# Designing a nanobody against lactose-specific enzyme IIA

The target was the lactose-specific phosphotransferase enzyme IIA component from Mycoplasmatota.

Target sequence: MENKIEQHCFEIISFSGGAKALFLEAVDLAMEFKFEEAAAKIKEGKDILKQGHQAHAELLTMDVNGEMPHMPLLLVHAEDQFMSSEDALTLANKTLKLMKVISEKLK

Starting nanobody, numbered sequentially along the chain: ELQLVESGGGLVQAGGSLTVSCAASGFIFSRYYIGWSRQAPGKERELVAYIERDGKTNYEDTVKGRFTISRDNAKNTLYLQMNSLKPEDTAMYYCARLTLLSGGKRYWGQGTQVTVSG

This is the structural model for those sequences.
């Protein structure tokens, strides 16, 4: 039964997508100099992404053990969404830091 | 072509320390989770430790506190510092690029043997 692998994939996709949306909102807020709101969105997105991390770690362990002898398209999609969300988090943090520096220089 | 070359294994007494390393080429090293697996005779391969793209580290419970994984992205090199070695740590240690994007294809080197005596 591959039901567990499919469930993990859908969890990763859902949580990664939700987290990415929040990270992109945080970028918008940071660009408007709303730093506390941006930080709150980043924190909320990170908490959501945590829920996908455990499913992702489980799949990595199964892969190393040889328990996934083929890679269905759903699994590849889950991985690319997870990586995309991690990149969006990195960008949101860098944007927030940059806009704080700009704000100080404009004073 | 993708290559992973492990080195630094050897014979060490229980309680001793050893560092194994992995030289990587043929892919963008910094864009992937990279880790160590091991396989003891008669046992299944197990994921021992891995390091995420942002540097966060993850350890199997039996090695936590004794092993330290690190990566040097400038040198495309992964390290595993193993302290307080026990006979049950005896295994072939393999470096692995950890991604679900490979379509089931797995890339390992030939491994490096770590043998803990006494």
């Amino acid at each position: 039964m591959e039901n567990k692998i499919e469930q993990h994939c859908f969890e990763i996709i859902s949580f990664s997508g939700g987290a990415k949306a929040l990270f992109l909102e945080a970028v918008d807020l940071a660009m408007e100099f709303k730093f506390e709101e941006a930080a709150a969105k980043i924190k909320e997105g990170k908490d959501i992404l945590k829920q996908g991390h455990q499913a992702h770690a489980e799949l990595l362990t199964m892969d190393v053990n040889g328990e996934m002898p083929h890679m269905p398209l759903l699994l590849v999609h889950a991985e690319d969404q997870f990586m995309s969300s991690e990149d969006a988090l990195t960008l949101a943090n860098k944007t927030l830091k940059l806009m704080k520096v700009i704000s100080e220089k404009l004073k | 072509e993708l290559q992973l070359v492990e080195s630094g294994g050897g014979l060490v007494q229980a309680g001793g320390s050893l560092t194994v390393s992995c030289a990587a080429s043929g892919f963008i090293f910094s864009r992937y989770y990279i880790g160590w697996s091991r396989q003891a005779p008669g046992k299944e391969r197990e994921l021992v430790a891995y390091i995420e793209r942002d540097g966060k580290t993850n350890y199997e419970d039996t090695v936590k506190g004794r092993f330290t994984i690190s990566r040097d992205n400038a040198k495309n090199t992964l390290y595993l510092q193993m302290n307080s070695l026990k006979p049950e740590d005896t295994a072939m240690y393999y470096c692995a690029r950890l991604t679900l994007l490979s379509g089931g294809k797995r890339y390992w080197g030939q491994g490096t043997q770590v043998t803990v005596s006494g």

Every structure here was predicted and every binding outcome inferred from those models, with nothing measured.

Variant 1. Tyr33→Ser, in the nanobody's CDR1 loop, gave a poorer predicted binder than the starting sequence, which remained the working design. The tyrosine had rested against the target's His56, Leu60 and Glu86 and formed a hydrogen bond with Glu86. Serine keeps a hydroxyl but probably lacks the bulk and reach to do the same, and the variant had no reliable bound structure.

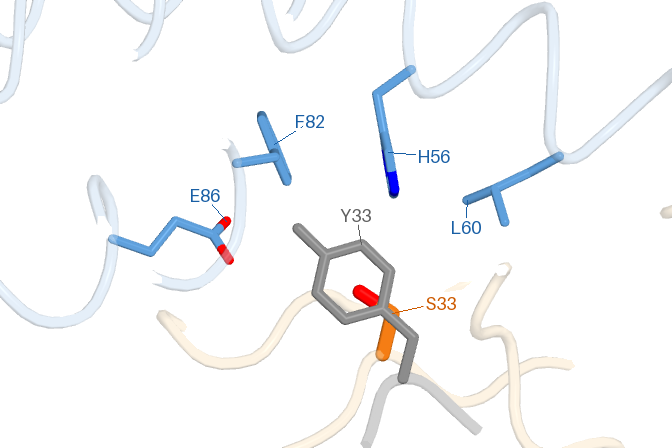
Tyr33→Ser beside target His56, Leu60, Phe82 and Glu86, with the old side chain gray, the new one orange and target residues blue. Throughout, dashed lines are the polar contacts of just the one model drawn; a bond that most other predictions lack is treated as absent in the text.

Variant 2. With Ile34→Met, also in CDR1, the nanobody was neither a better nor a poorer predicted binder. Neither side chain made lasting contact with the target, which may explain the tolerance. The nanobody's Leu100 lost touch with target Leu60 at no evident cost. The mutation was not kept.

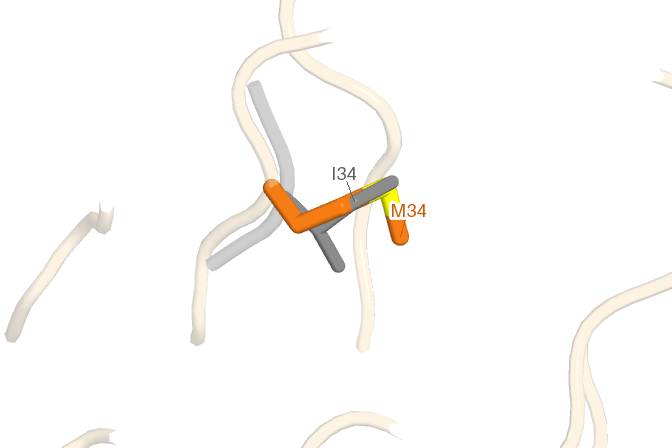
Ile34→Met, with no target residue near enough to be drawn.

Variant 3. Gly103→Phe in CDR3 made the nanobody a poorer predicted binder. The glycine had only grazed target Met71. An aromatic ring might suit a methionine neighbor, but this variant could not be placed confidently on the target. The loop may have needed glycine's small size or flexibility.

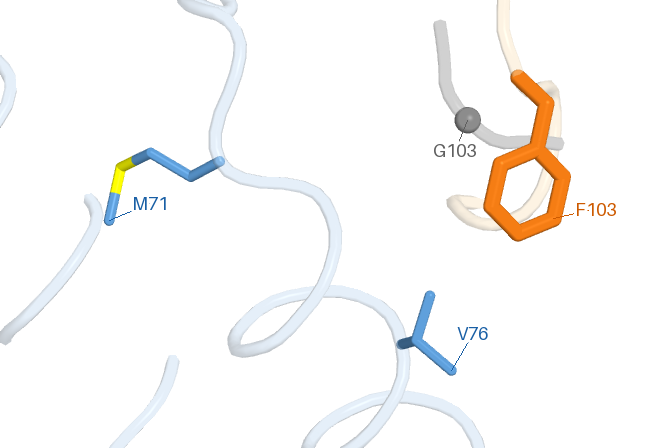
Gly103→Phe near target Met71 and Val76.

Variant 4. Pairing Tyr33→Asn in CDR1 with Arg106→Tyr in CDR3 produced a poorer predicted binder. The first mutation removed the ring that lay against target His56, Leu60 and Glu86, and the second removed the charge behind a salt bridge to target Asp63. No dependable complex emerged, and the two effects could not be separated.

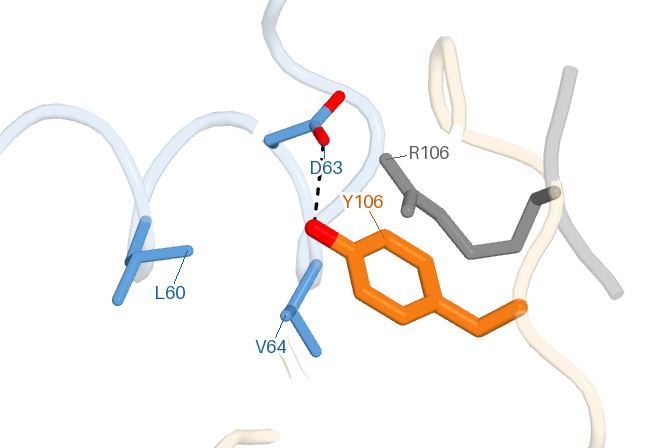
Arg106→Tyr with target Leu60, Asp63 and Val64.

Variant 5. The CDR3 mutation Thr99→Arg resulted in a poorer predicted binder. Threonine had made glancing contact with the target's Asp63 and Glu79. Although arginine could in principle pair with either acid, no convincing binding arrangement appeared. Its long side chain may simply not have fitted.

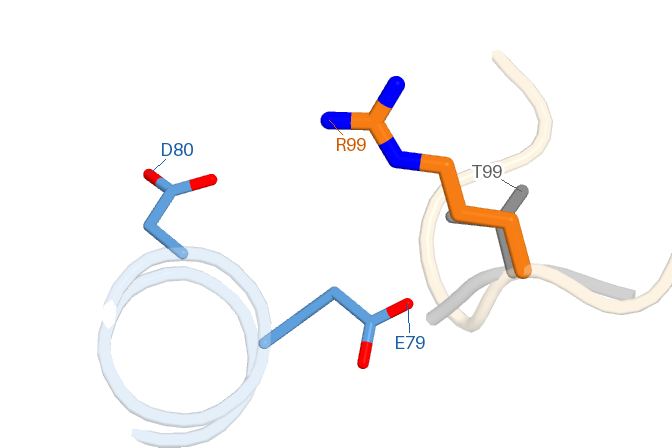
Thr99→Arg near target Glu79 and Asp80.

Variant 6. After Arg31→Phe in CDR1, the nanobody was a poorer predicted binder. Arginine had formed a salt bridge with target Asp87, whereas phenylalanine offers a carboxylate no opposite charge. That loss was a plausible cause, though the variant's placement was too uncertain to confirm it.

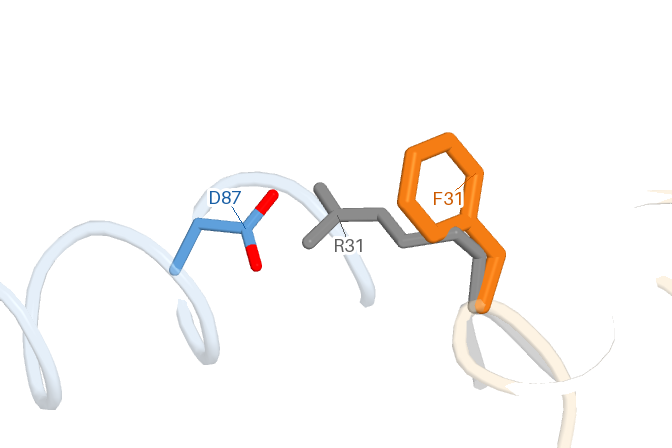
Arg31→Phe near target Asp87, with the variant laid onto the earlier design's pose.

Variant 7. Tyr33→Phe yielded a poorer predicted binder. This CDR1 mutation kept the ring and removed only the hydroxyl, yet left no trustworthy model of the complex. The result suggested that the hydrogen bond to target Glu86 mattered, beyond any packing against target His56 and Leu60.

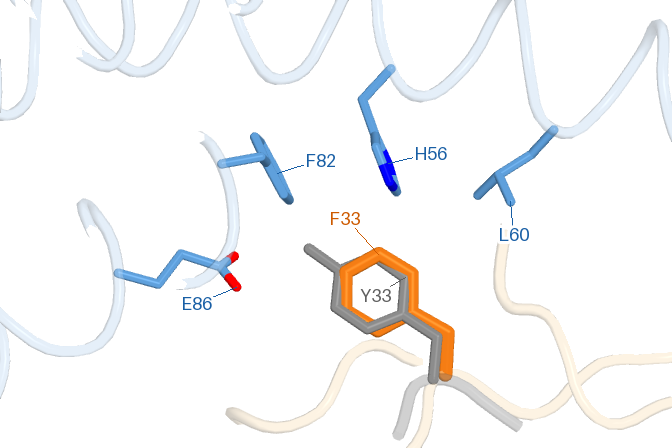
Tyr33→Phe among target His56, Leu60, Phe82 and Glu86.

Variant 8. Tyr33→Val also made a poorer predicted binder. Valine is hydrophobic but short, and its side chain cannot hydrogen-bond to target Glu86. Its contacts could not be modelled reliably. Together, the serine, phenylalanine and valine results implied that this position needed both ring and hydroxyl. The working design was still the starting sequence.

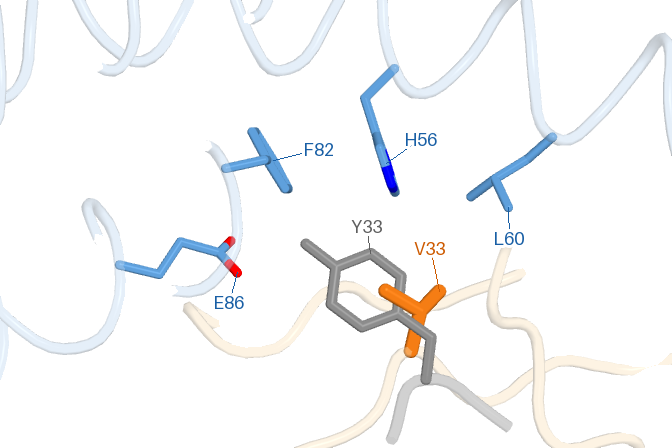
Tyr33→Val among target His56, Leu60, Phe82 and Glu86.

Variant 9. Glu52→Arg in CDR2 gave a better predicted binder, which became the working design. The glutamate had sat close to target Glu86, putting two negative charges together. Arginine removed that pairing, lay against target His53 and hydrogen-bonded to it. Relief of repulsion was a likely benefit, though this variant alone could not distinguish it from the new contacts.

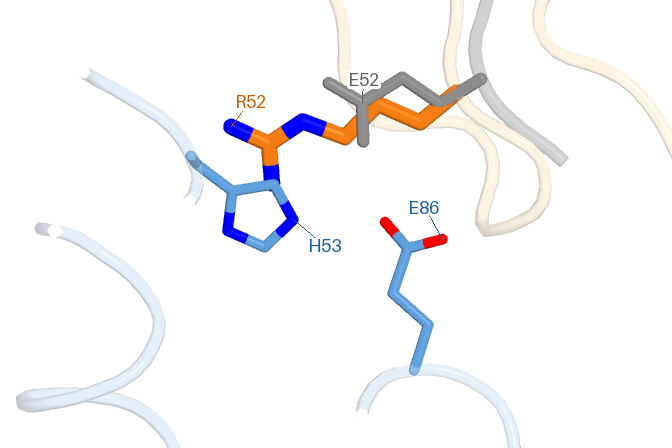
Glu52→Arg with target His53 and Glu86.

Variant 10. Together, Thr99→Ser and Arg106→Lys in CDR3 made a better predicted binder, and both were carried forward. Serine, like threonine, only brushed target Asp63 and Glu79, adding a faint contact with target Leu60. Lysine preserved the salt bridge to Asp63 without arginine's packing. Meanwhile, packing against target Met83 passed from the nanobody's Arg53 to its Tyr33. These small shifts neither clearly explained the gain nor singled out one mutation.

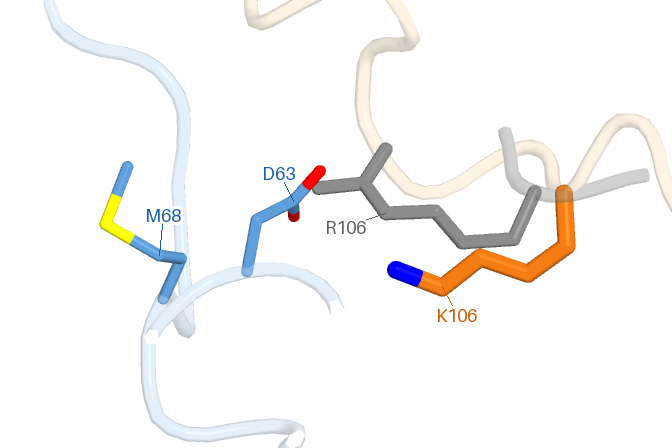
Arg106→Lys with target Asp63 and Met68.

Variant 11. With Leu100→Val in CDR3, the nanobody was a better predicted binder, and the mutation joined the working design. Valine retained leucine's contacts with target Leu59, Leu60, Leu75 and Glu79 and added His56. The nanobody's Leu101 now settled against target Met71 and Leu75, and its Arg53 packed against target Met83 again. The shorter side chain may have seated the loop more snugly on this largely hydrophobic patch. That apparently outweighed losing both a backbone hydrogen bond to Glu79 and the salt bridge from Lys106 to target Asp63.

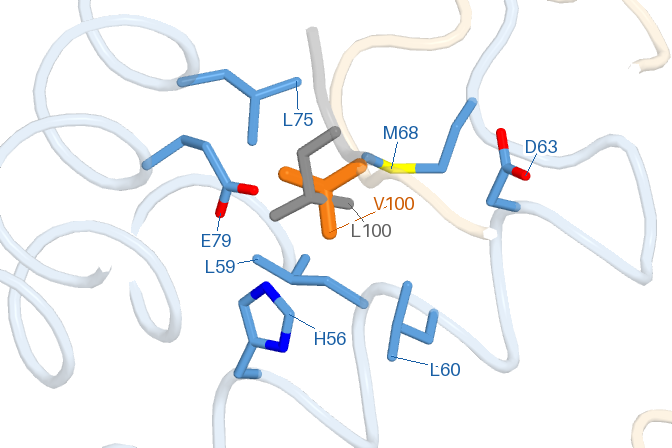
Leu100→Val among target His56, Leu59, Leu60, Asp63, Met68, Leu75 and Glu79.

Variant 12. Combining Val100→Leu and Gly103→Leu in CDR3 produced a far poorer predicted binder. Leu100 recovered its backbone hydrogen bond to target Glu79 but lost target His56. The nanobody's Leu101 stopped packing against target Met71 and Leu75, and its Ser102 lost a hydrogen bond to target Asp63. Gly103 had skimmed the target loop from Met68 to Met71, while leucine grazed only Met71. The drop exceeded the gain in variant 11, hinting that bulk at 103 added to the cost.

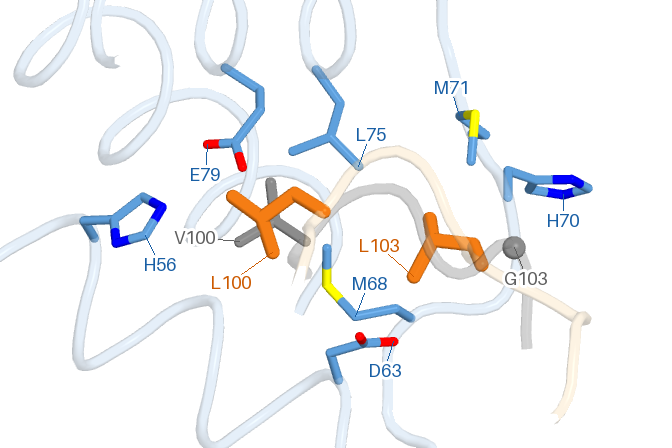
Val100→Leu and Gly103→Leu with target His56, Asp63, Met68, His70, Met71, Leu75 and Glu79.

Variant 13. Gly104→Met in CDR3 left the nanobody a much poorer predicted binder. The glycine's backbone had hydrogen-bonded to the backbone of target Met68. Methionine made no stable contact, and the nanobody's framework residue Trp108 lost its packing against target Val64. Glycine adopts backbone angles that other residues find costly, which may have been what let the two loops meet.

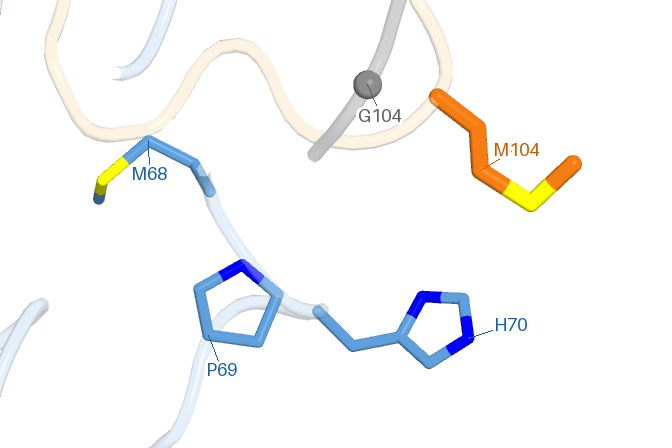
Gly104→Met beside target Met68, Pro69 and His70.

Variant 14. The CDR2 reversal Arg52→Glu gave a poorer predicted binder, so arginine stayed. Both side chains packed against target His53, and glutamate even formed a hydrogen bond to it that arginine by then lacked. However, its negative charge again lay near target Glu86, and the nanobody's Tyr33 stopped packing against that residue. A like-charge pairing between nanobody Lys56 and target Lys46 disappeared without making up the difference. Charge near Glu86 therefore seemed to matter more than bonding to His53.

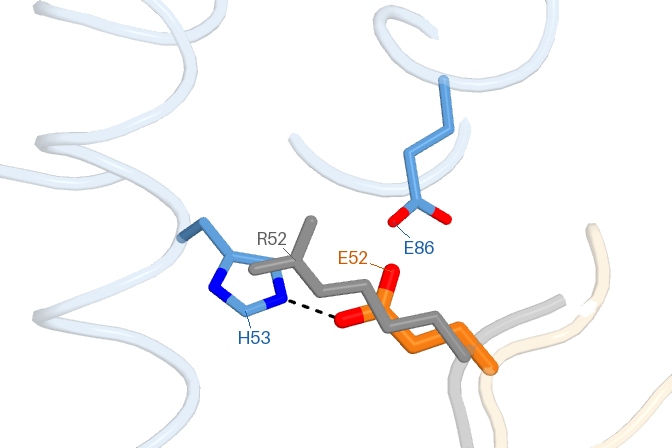
Arg52→Glu with target His53 and Glu86.

Variant 15. The nanobody carrying Val100→Asn and Gly103→Arg in CDR3 was a far poorer predicted binder. Polar asparagine gave up valine's hydrophobic packing and merely brushed target Met71 and Glu79, while arginine made only faint contact with Met71. The nanobody also lost the bond from Gly104 to target Met68 and the contact from Trp108 to target Val64. Hydrogen bonds gained with target His53 and the backbone of target Asp63 did not compensate. Either mutation, or both, could have unseated the loop.

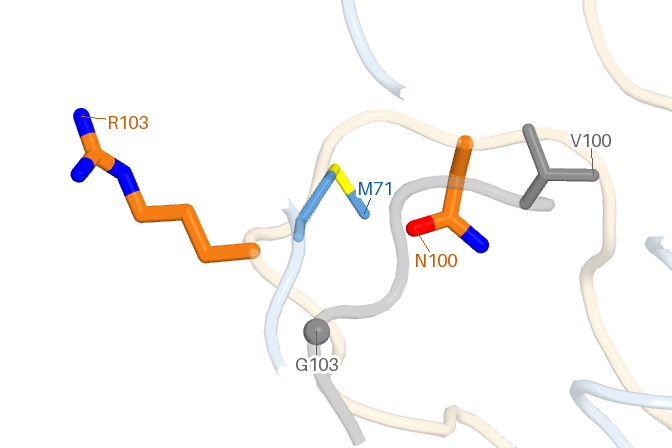
Val100→Asn and Gly103→Arg near target Met71, with the old binder laid onto the new pose.

Variant 16. Ser99→Thr with Val100→Leu, restoring two original CDR3 residues, made a much poorer predicted binder. Position 99 stayed in marginal contact, while Leu100 traded packing against target His56 for Asp63. As in variant 12, the nanobody's Leu101 lost target Met71 and Leu75, and its Ser102 lost the bond to Asp63. The Lys106 salt bridge to Asp63 returned, but that was not enough. The size of the drop hinted, indirectly, that serine at 99 helped alongside valine at 100.

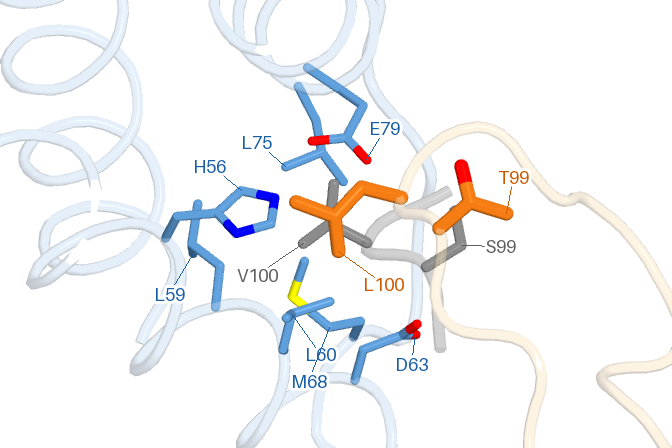
Val100→Leu and Ser99→Thr among target His56, Leu59, Leu60, Asp63, Met68, Leu75 and Glu79.

The best design overall was variant 11, carrying Glu52→Arg, Thr99→Ser, Leu100→Val and Arg106→Lys. It was a far better predicted binder than the starting nanobody, with an interface modelled at moderate confidence.

Final sequence: ELQLVESGGGLVQAGGSLTVSCAASGFIFSRYYIGWSRQAPGKERELVAYIRRDGKTNYEDTVKGRFTISRDNAKNTLYLQMNSLKPEDTAMYYCARLSVLSGGKKYWGQGTQVTVSG

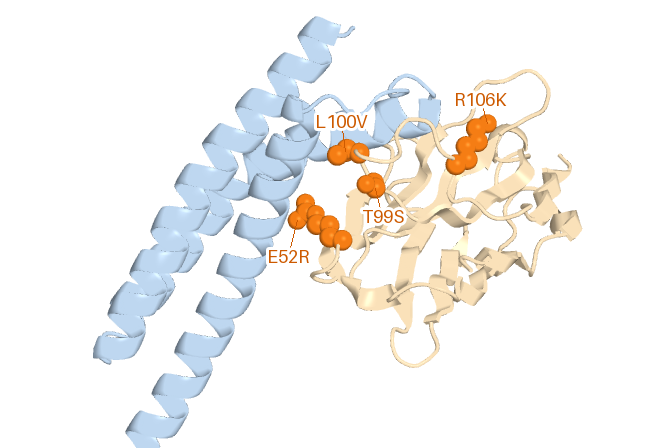
The whole final complex, with the target pale blue, the nanobody pale orange and side chains that differ from the start as orange spheres.

Around the target's acidic Glu86 and Asp87, the predictions favored hydrogen-bond donors and positive charge. On the nanobody, that meant tyrosine at 33 for both its ring and its hydroxyl, and arginine rather than glutamate at 52. Its Arg53, never mutated, formed salt bridges with both acids.

Against the target's hydrophobic Leu59, Leu60, Met71 and Leu75, the predictions favored a compact CDR3, with valine at 100 beside Leu101, a small residue at 99, and glycines at 103 and 104. The nanobody's Ser102 bonded to target Asp63, its Leu47 and Tyr50 covered target Leu60, and its Arg45, Leu47 and Trp108 met target Val64, although none of these was varied.

The changes to avoid, by these predictions, were replacing the nanobody's Tyr33, putting phenylalanine at 31 or an acid at 52, and adding bulk at 99, 100, 103 or 104. Extra hydrogen bonds or salt bridges did not rescue variants that lost CDR3's close fit.